The starting design was a helical minibinder of 66 residues, modelled with its first two helices lying against a DUF4476 domain-containing protein from Flavobacterium. All structures and binding outcomes described here were computed, not measured.

Target sequence: MKAIYIILVICLTKCSSQTKNNKLENELLKVKNQAFCDCYYEATKNESIKYKDGSSYVQIINLKEEYIFGNENYRKMISDWLKKDYKSYDLNNNLYMMKCLDFYNSKELEKFIDSIRKNEYRQ

Starting binder sequence: MKKKIVKKLRRKIRKLARKLLKELIKELIENGGDPDDFEIVYDLARNGEIQKAIALAKRLIAELKQ

Predicted starting complex, target first:
């Protein structure tokens, strides 16, 4: 009886600590995914597209807005990345999806995410 | 003057304004607003035009409820 209770308490304690770390990492994943959606939106917003993609404004409701709303570092990171020149052999095709996928996997985005992680641990 | 207290208050006000804006965007989506309007509100929010985004979102919600 008491050994089972001690095991359960230890499990709950470890689950609580792991759940707190997972909560932050889940939030950071949402920010990373938001950055992909915002990259694609910015790349395509002046294009004539038959079906618009609403992911940027729908997905924002599920994350902390303070990372995104009015964040100059966030905006500049995306705009600077979009200045990169991606060329297709077929001049009728764009590479916006590839450009934003490269952004998603970039060191620039990882640095931004790390800055959030570092700030959250200071608190 | 207590600059430190004023800075804290301004930061808190900005944080509350951003939180309010997100709740208004959620309300627009839940009430079936026009996706083009969500896009405009979100662009304003991202660009740091928080008060303009709030004003627009409130007007759009009021129009939906008429």
């Amino acid at each position: 009886m008491k050994a089972i209770y001690i095991i359960l308490v230890i499990c709950l304690t470890k689950c609580s600590s792991q759940t707190k770390n997972n909560k932050l990492e889940n939030e950071l994943l949402k920010v990373k995914n938001q950055a992909f959606c915002d990259c694609y939106y910015e790349a395509t917003k002046n294009e004539s597209i038959k079906y618009k993609d609403g992911s940027s404004y729908v997905q924002i409701i599920n994350l902390k807005e303070e990372y995104i709303f009015g964040n100059e570092n966030y905006r500049k990171m995306i705009s600077d990345w979009l200045k990169k020149d991606y060329k297709s052999y077929d001049l009728n095709n764009n590479l916006y999806m590839m450009k934003c996928l490269d952004f998603y996997n970039s060191k620039e985005l990882e640095k931004f995410i790390d800055s959030i992680r570092k700030n959250e641990y200071r608190q | 003057m207590k600059k430190k207290i004023v800075k804290k208050l301004r930061r808190k006000i900005r944080k509350l304004a951003r939180k309010l804006l997100k709740e208004l965007i959620k309300e627009l989506i839940e009430n079936g607003g026009d996706p083009d309007d969500f896009e405009i509100v979100y662009d304003l929010a991202r660009n740091g035009e928080i008060q303009k985004a709030i004003a627009l979102a409130k007007r759009l919600i009021a129009e939906l409820k008429q």

The binder gathered Arg18, Leu21, Ile25, Tyr42 and Ala45 around Phe69, a loop residue of the target. Nearby, its Lys22 paired with target Glu65, its Arg46 with target Asp38 and Glu42, and its Asp36 and Glu39 with target Lys52. Each mutation was made in the best binder so far, called the baseline.

With p.Ala45Leu, predicted affinity for the target decreased. Ala45, in helix 2, had rested against target Phe69 and formed a backbone hydrogen bond with Gly70. The leucine design could not be placed with confidence, perhaps because backbones this close leave little room for a larger side chain.

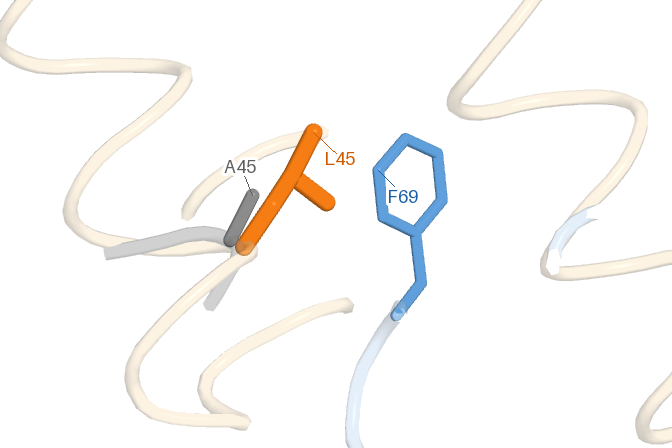
The p.Ala45Leu site beside target Phe69, with the old side chain in gray, the new one in orange and the target in blue. The close-ups each come from a single predicted structure, whose polar contacts are dashed; the text goes by what most predictions agree on, which may be fewer bonds.

The mutation p.Lys22Phe was expected to weaken binding. From helix 1, Lys22 had lain against target Ile61, formed a salt bridge with Glu65 and hydrogen-bonded to the backbone of Leu63. A phenyl ring can supply neither polar interaction, which may explain why no reliable complex emerged.

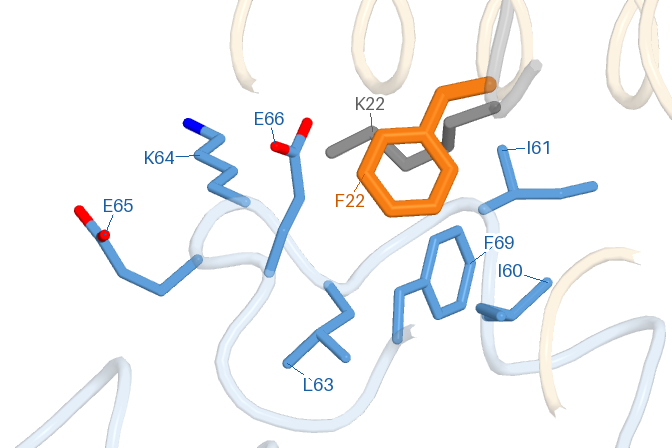
The p.Lys22Phe site with target Ile61, Leu63 and Glu65.

The design carrying p.Ile50Phe was predicted to bind more tightly than the baseline. Ile50, in helix 3, had only grazed target Phe69, whereas phenylalanine settled against both Phe69 and Gly70, probably because the ring reached farther across the loop. Binder Arg46 also gained a backbone hydrogen bond to Gly70, and binder Arg18 and Lys26 met target Glu65 and Ile61, respectively. This design became the baseline.

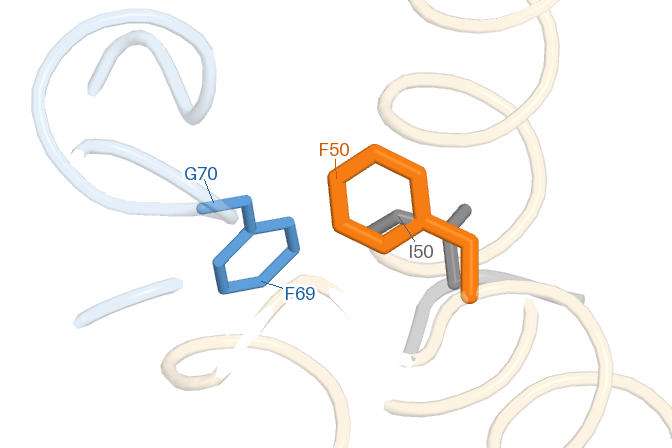
The p.Ile50Phe site with target Phe69 and Gly70.

Modelled binding after p.Ile29Arg was far weaker. Ile29, in helix 1, had made a nonpolar contact with target Val58. The variant's position was uncertain, but a long, charged side chain plausibly suited that hydrophobic spot poorly.

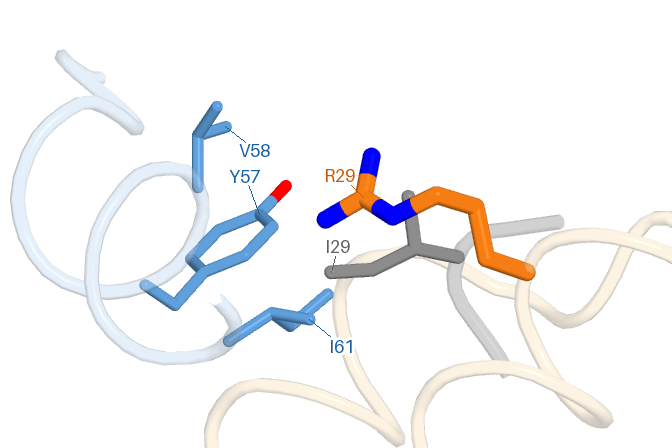
The p.Ile29Arg site with target Tyr57, Val58 and Ile61.

The computed effect of p.Arg18His was detrimental. Arg18, in helix 1, had spanned target Glu65, Glu66 and Phe69, and histidine lost Glu66. Although binder Arg14 took up that contact, Lys22 lost its salt bridge to target Glu65, and Ile25 left target Phe69. A shorter, mostly neutral side chain seemed a poorer match for this acidic stretch.

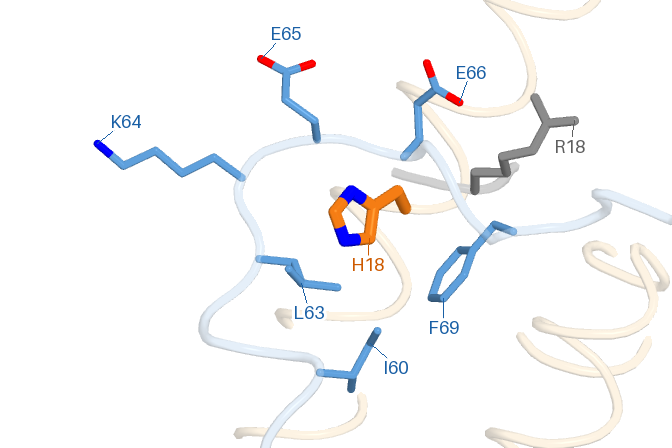
The p.Arg18His site with target Glu65, Glu66 and Phe69.

In the p.Tyr42Thr mutant, predicted binding was greatly diminished. From helix 2, Tyr42 had hydrogen-bonded to target Gln34 and Asp38 while nestling among Asp38, Ser56, Tyr57, Ile60 and Phe69. Threonine kept only Tyr57 and Ile60, apparently being too short to carry its hydroxyl to the same partners. The contacts of binder Ile25, Ile29 and Arg46 shifted as well.

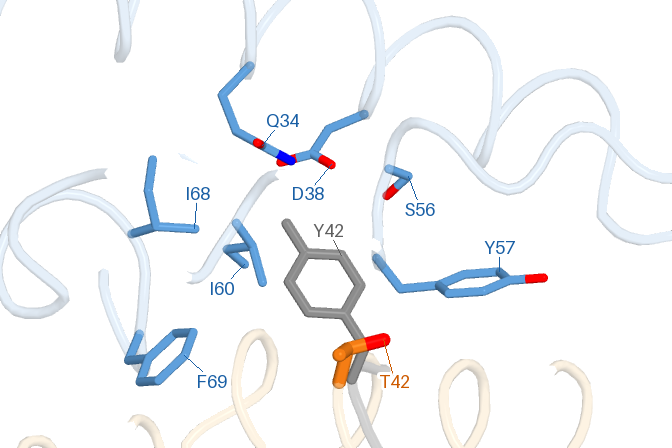
The p.Tyr42Thr site with target Gln34, Asp38, Tyr57, Ile60 and Phe69.

With p.Lys22Arg, predicted affinity fell sharply. The positive charge was conserved, yet the model found no dependable arrangement for the complex. Since phenylalanine had also fared badly, the site between target Glu65 and the Leu63 backbone appeared to favor lysine's compact amino group as well as its charge.

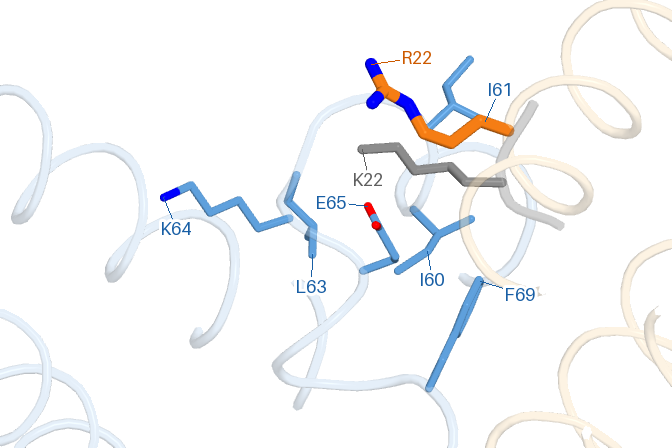
The p.Lys22Arg variant laid onto the earlier design's pose, with target Ile61, Leu63 and Glu65.

The mutation p.Asn47Tyr was expected to weaken binding greatly. Asn47, in helix 2, had made only glancing contact with target Arg75, and the tyrosine design had no trustworthy placement. So slight a contact did not explain so large a loss.

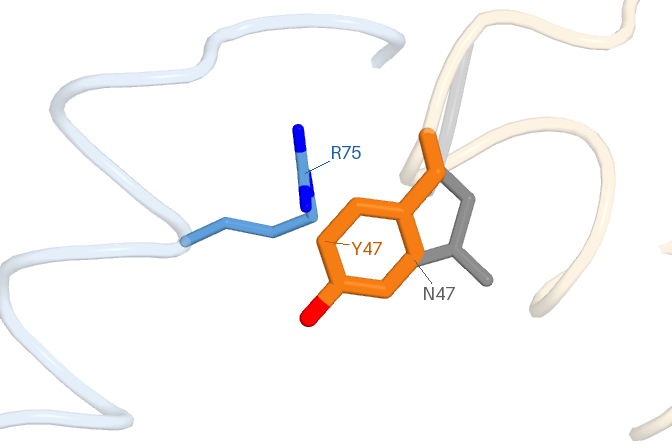
The p.Asn47Tyr variant laid onto the earlier design's pose, with target Arg75.

The design carrying p.Ala45Glu was predicted to bind far more loosely than the baseline, and its orientation was unresolved. Glutamate brought both bulk and charge to where alanine had met target Phe69 and Gly70. As with leucine, crowding was a likely cause, perhaps compounded by the cost of burying a carboxylate.

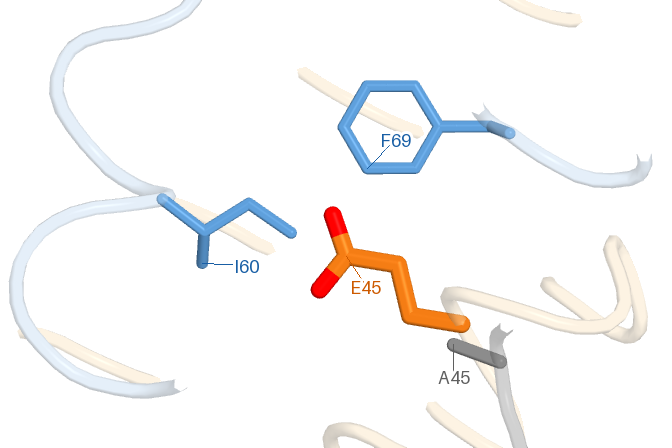
The p.Ala45Glu site with target Ile60 and Phe69.

Modelled binding after p.Ile25Val was much weaker. Ile25, in helix 1, had leaned on target Phe69, and the valine design could not be reliably positioned. Losing a single carbon may have loosened the hydrophobic packing, although the contacts hardly accounted for the size of the effect.

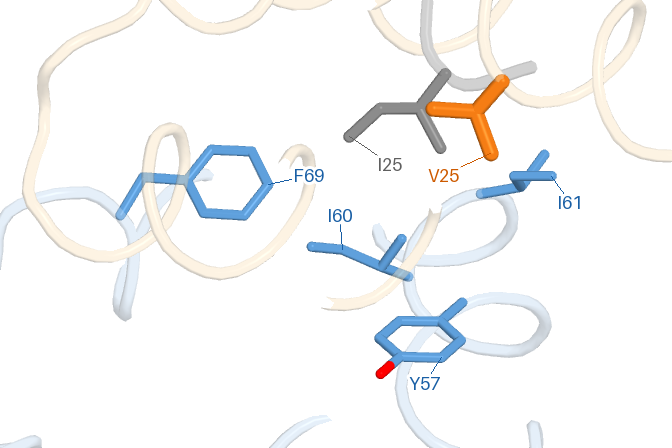
The p.Ile25Val site with target Tyr57, Ile60, Ile61 and Phe69.

The computed effect of p.Tyr42Arg was strongly detrimental, and no convincing complex was obtained. Arginine could in principle pair with target Asp38, but it lacks the ring that had fitted among Tyr57, Ile60 and Phe69. Together with threonine, it suggested that hydrogen-bonding ability alone was insufficient here.

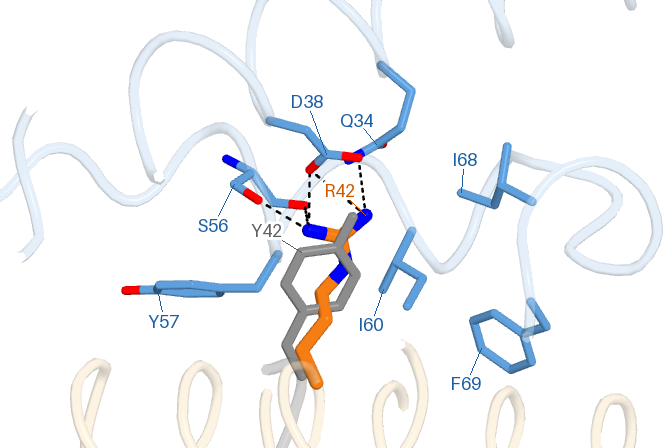
The p.Tyr42Arg site with target Gln34, Asp38, Tyr57, Ile60 and Phe69.

In the p.Phe38Ile mutant, predicted binding was enhanced. Both residues at this helix 2 position lay against target Tyr57, but binder Ile29 now reached that tyrosine too, while Ile25 eased away from target Phe69. The smaller, branched side chain may have let its neighbor share the aromatic surface. The mutation joined Phe50 in the baseline.

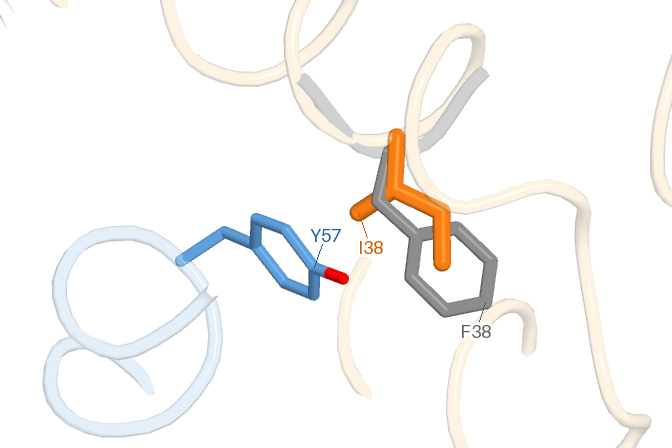
The p.Phe38Ile site with target Tyr57.

With p.Ile25Ala, predicted affinity dropped steeply. In this baseline Ile25 only brushed target Tyr57, Ile60, Ile61 and Phe69, and alanine made no consistent contact. Binder Ile29 lost target Val58 and binder Glu39 lost its salt bridge to Lys52, although Arg46 gained a hydrogen bond to target Ser56. As valine had suggested, isoleucine's full volume probably supported the surrounding interface.

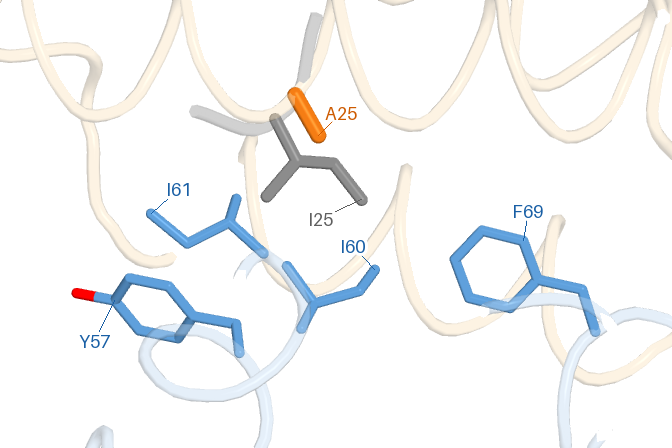
The p.Ile25Ala site with target Tyr57, Ile60, Ile61 and Phe69.

The mutation p.Ala45Phe was expected to weaken binding severely. Alanine's close approach to target Phe69 and Gly70 gave way to a poorly defined complex. Aliphatic, acidic and aromatic replacements had all lost ground, pointing to size as their shared problem.

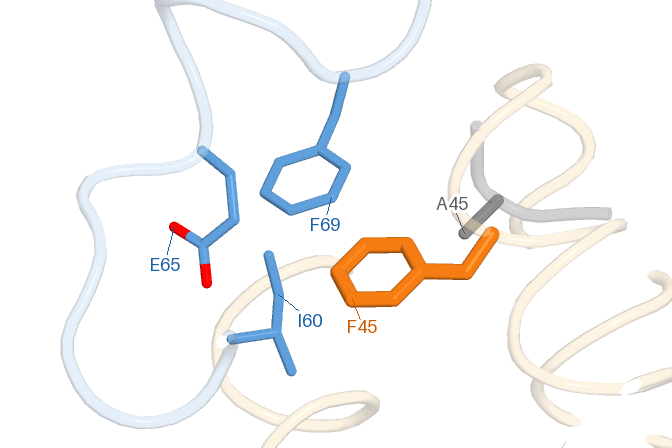
The p.Ala45Phe site with target Ile60, Glu65 and Phe69.

The design carrying p.Lys19Leu was predicted to bind more loosely than the baseline. At this helix 1 position, lysine and leucine alike only skimmed target Glu65, and binder Ile29 even gained a contact with target Ile61. The contacts left the result unexplained, though losing a positive charge near an acidic surface may have mattered.

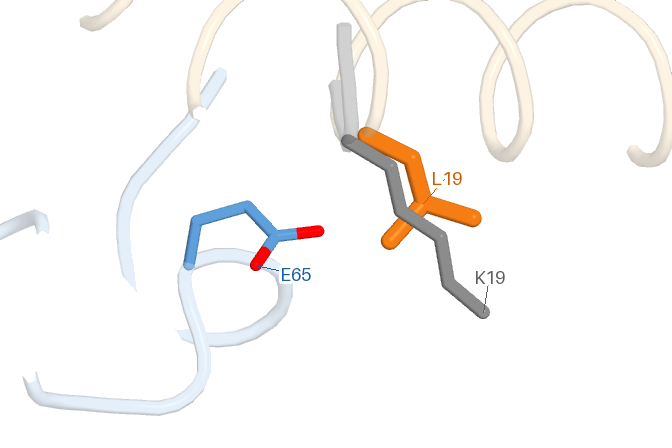
The p.Lys19Leu site with target Glu65.

Modelled binding after p.Leu21Tyr was far weaker. Tyrosine preserved this helix 1 position's contact with target Phe69, but binder Ala45 lost its backbone hydrogen bond to Gly70, and binder Tyr42 and Arg46 no longer sat snugly against target Asp38. The larger side chain may have wedged helix 2 away from the target.

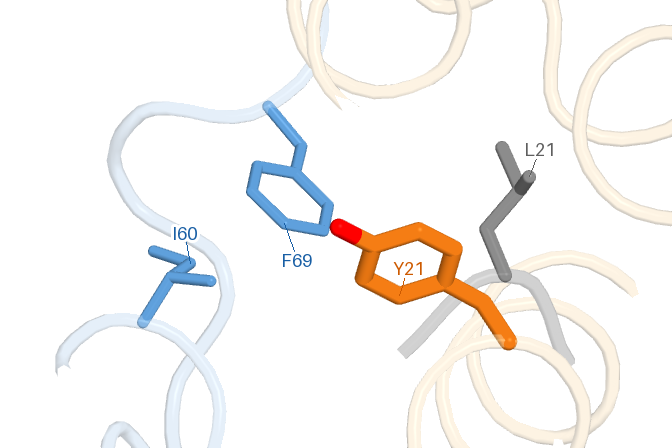
The p.Leu21Tyr site with target Ile60 and Phe69.

The computed effect of p.Glu39Trp was favorable. Glu39, in helix 2, had touched target Tyr41 and Tyr57 and formed a salt bridge with Lys52. Tryptophan gave up the bridge but kept both tyrosines, spread over target Gly54 and Ser56, and hydrogen-bonded to the backbone of Asp53. The broad indole, with its NH donor, probably offered more than the ion pair had, and the mutation was kept.

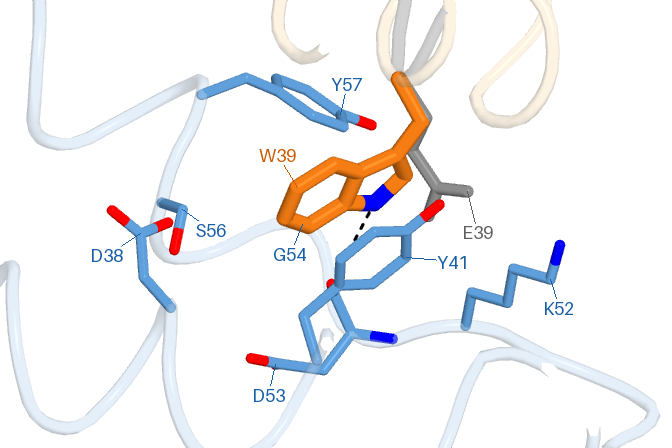
The p.Glu39Trp site with target Tyr41, Lys52, Asp53, Gly54, Ser56 and Tyr57.

The best design combined p.Ile50Phe, p.Phe38Ile and p.Glu39Trp. It was predicted to bind far better than the start, and its interface was modelled with confidence.

Final binder sequence: MKKKIVKKLRRKIRKLARKLLKELIKELIENGGDPDDIWIVYDLARNGEFQKAIALAKRLIAELKQ

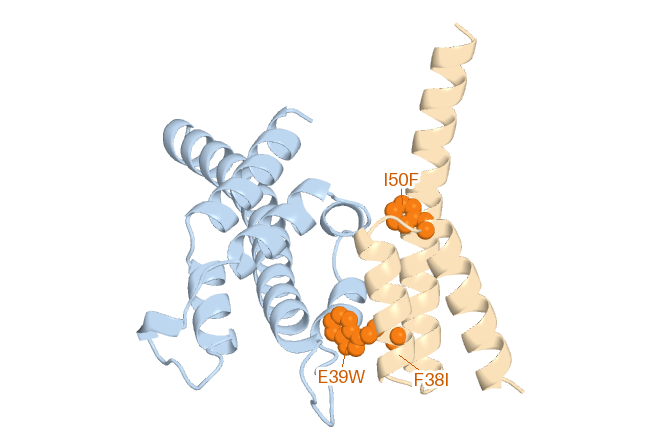
The final complex, with the target in pale blue, the binder in pale orange and its changed side chains, Ile38, Trp39 and Phe50, as orange spheres.

Overall, the predictions favored a binder that enclosed target Phe69 with closely fitted side chains: leucine at binder position 21, a ring at 50, and a small alanine at 45, where the backbone met target Gly70. Toward target Tyr57, Val58 and Ile61, they favored isoleucines at 25, 29 and 38. Binder Tyr42 and Trp39 each combined aromatic surface with hydrogen bonding, while binder Arg18 and Lys22 suited the acidic patch around target Glu65. Binder Asp36 and Arg46 supplied further salt bridges but were never varied.

The predictions disfavored added bulk at binder positions 21, 45 and 47, a shorter side chain at 25, arginine at 29, and loss of positive charge at 18, 19 or 22. They also weighed against replacing Tyr42, and against even the conservative exchange of Lys22 for arginine.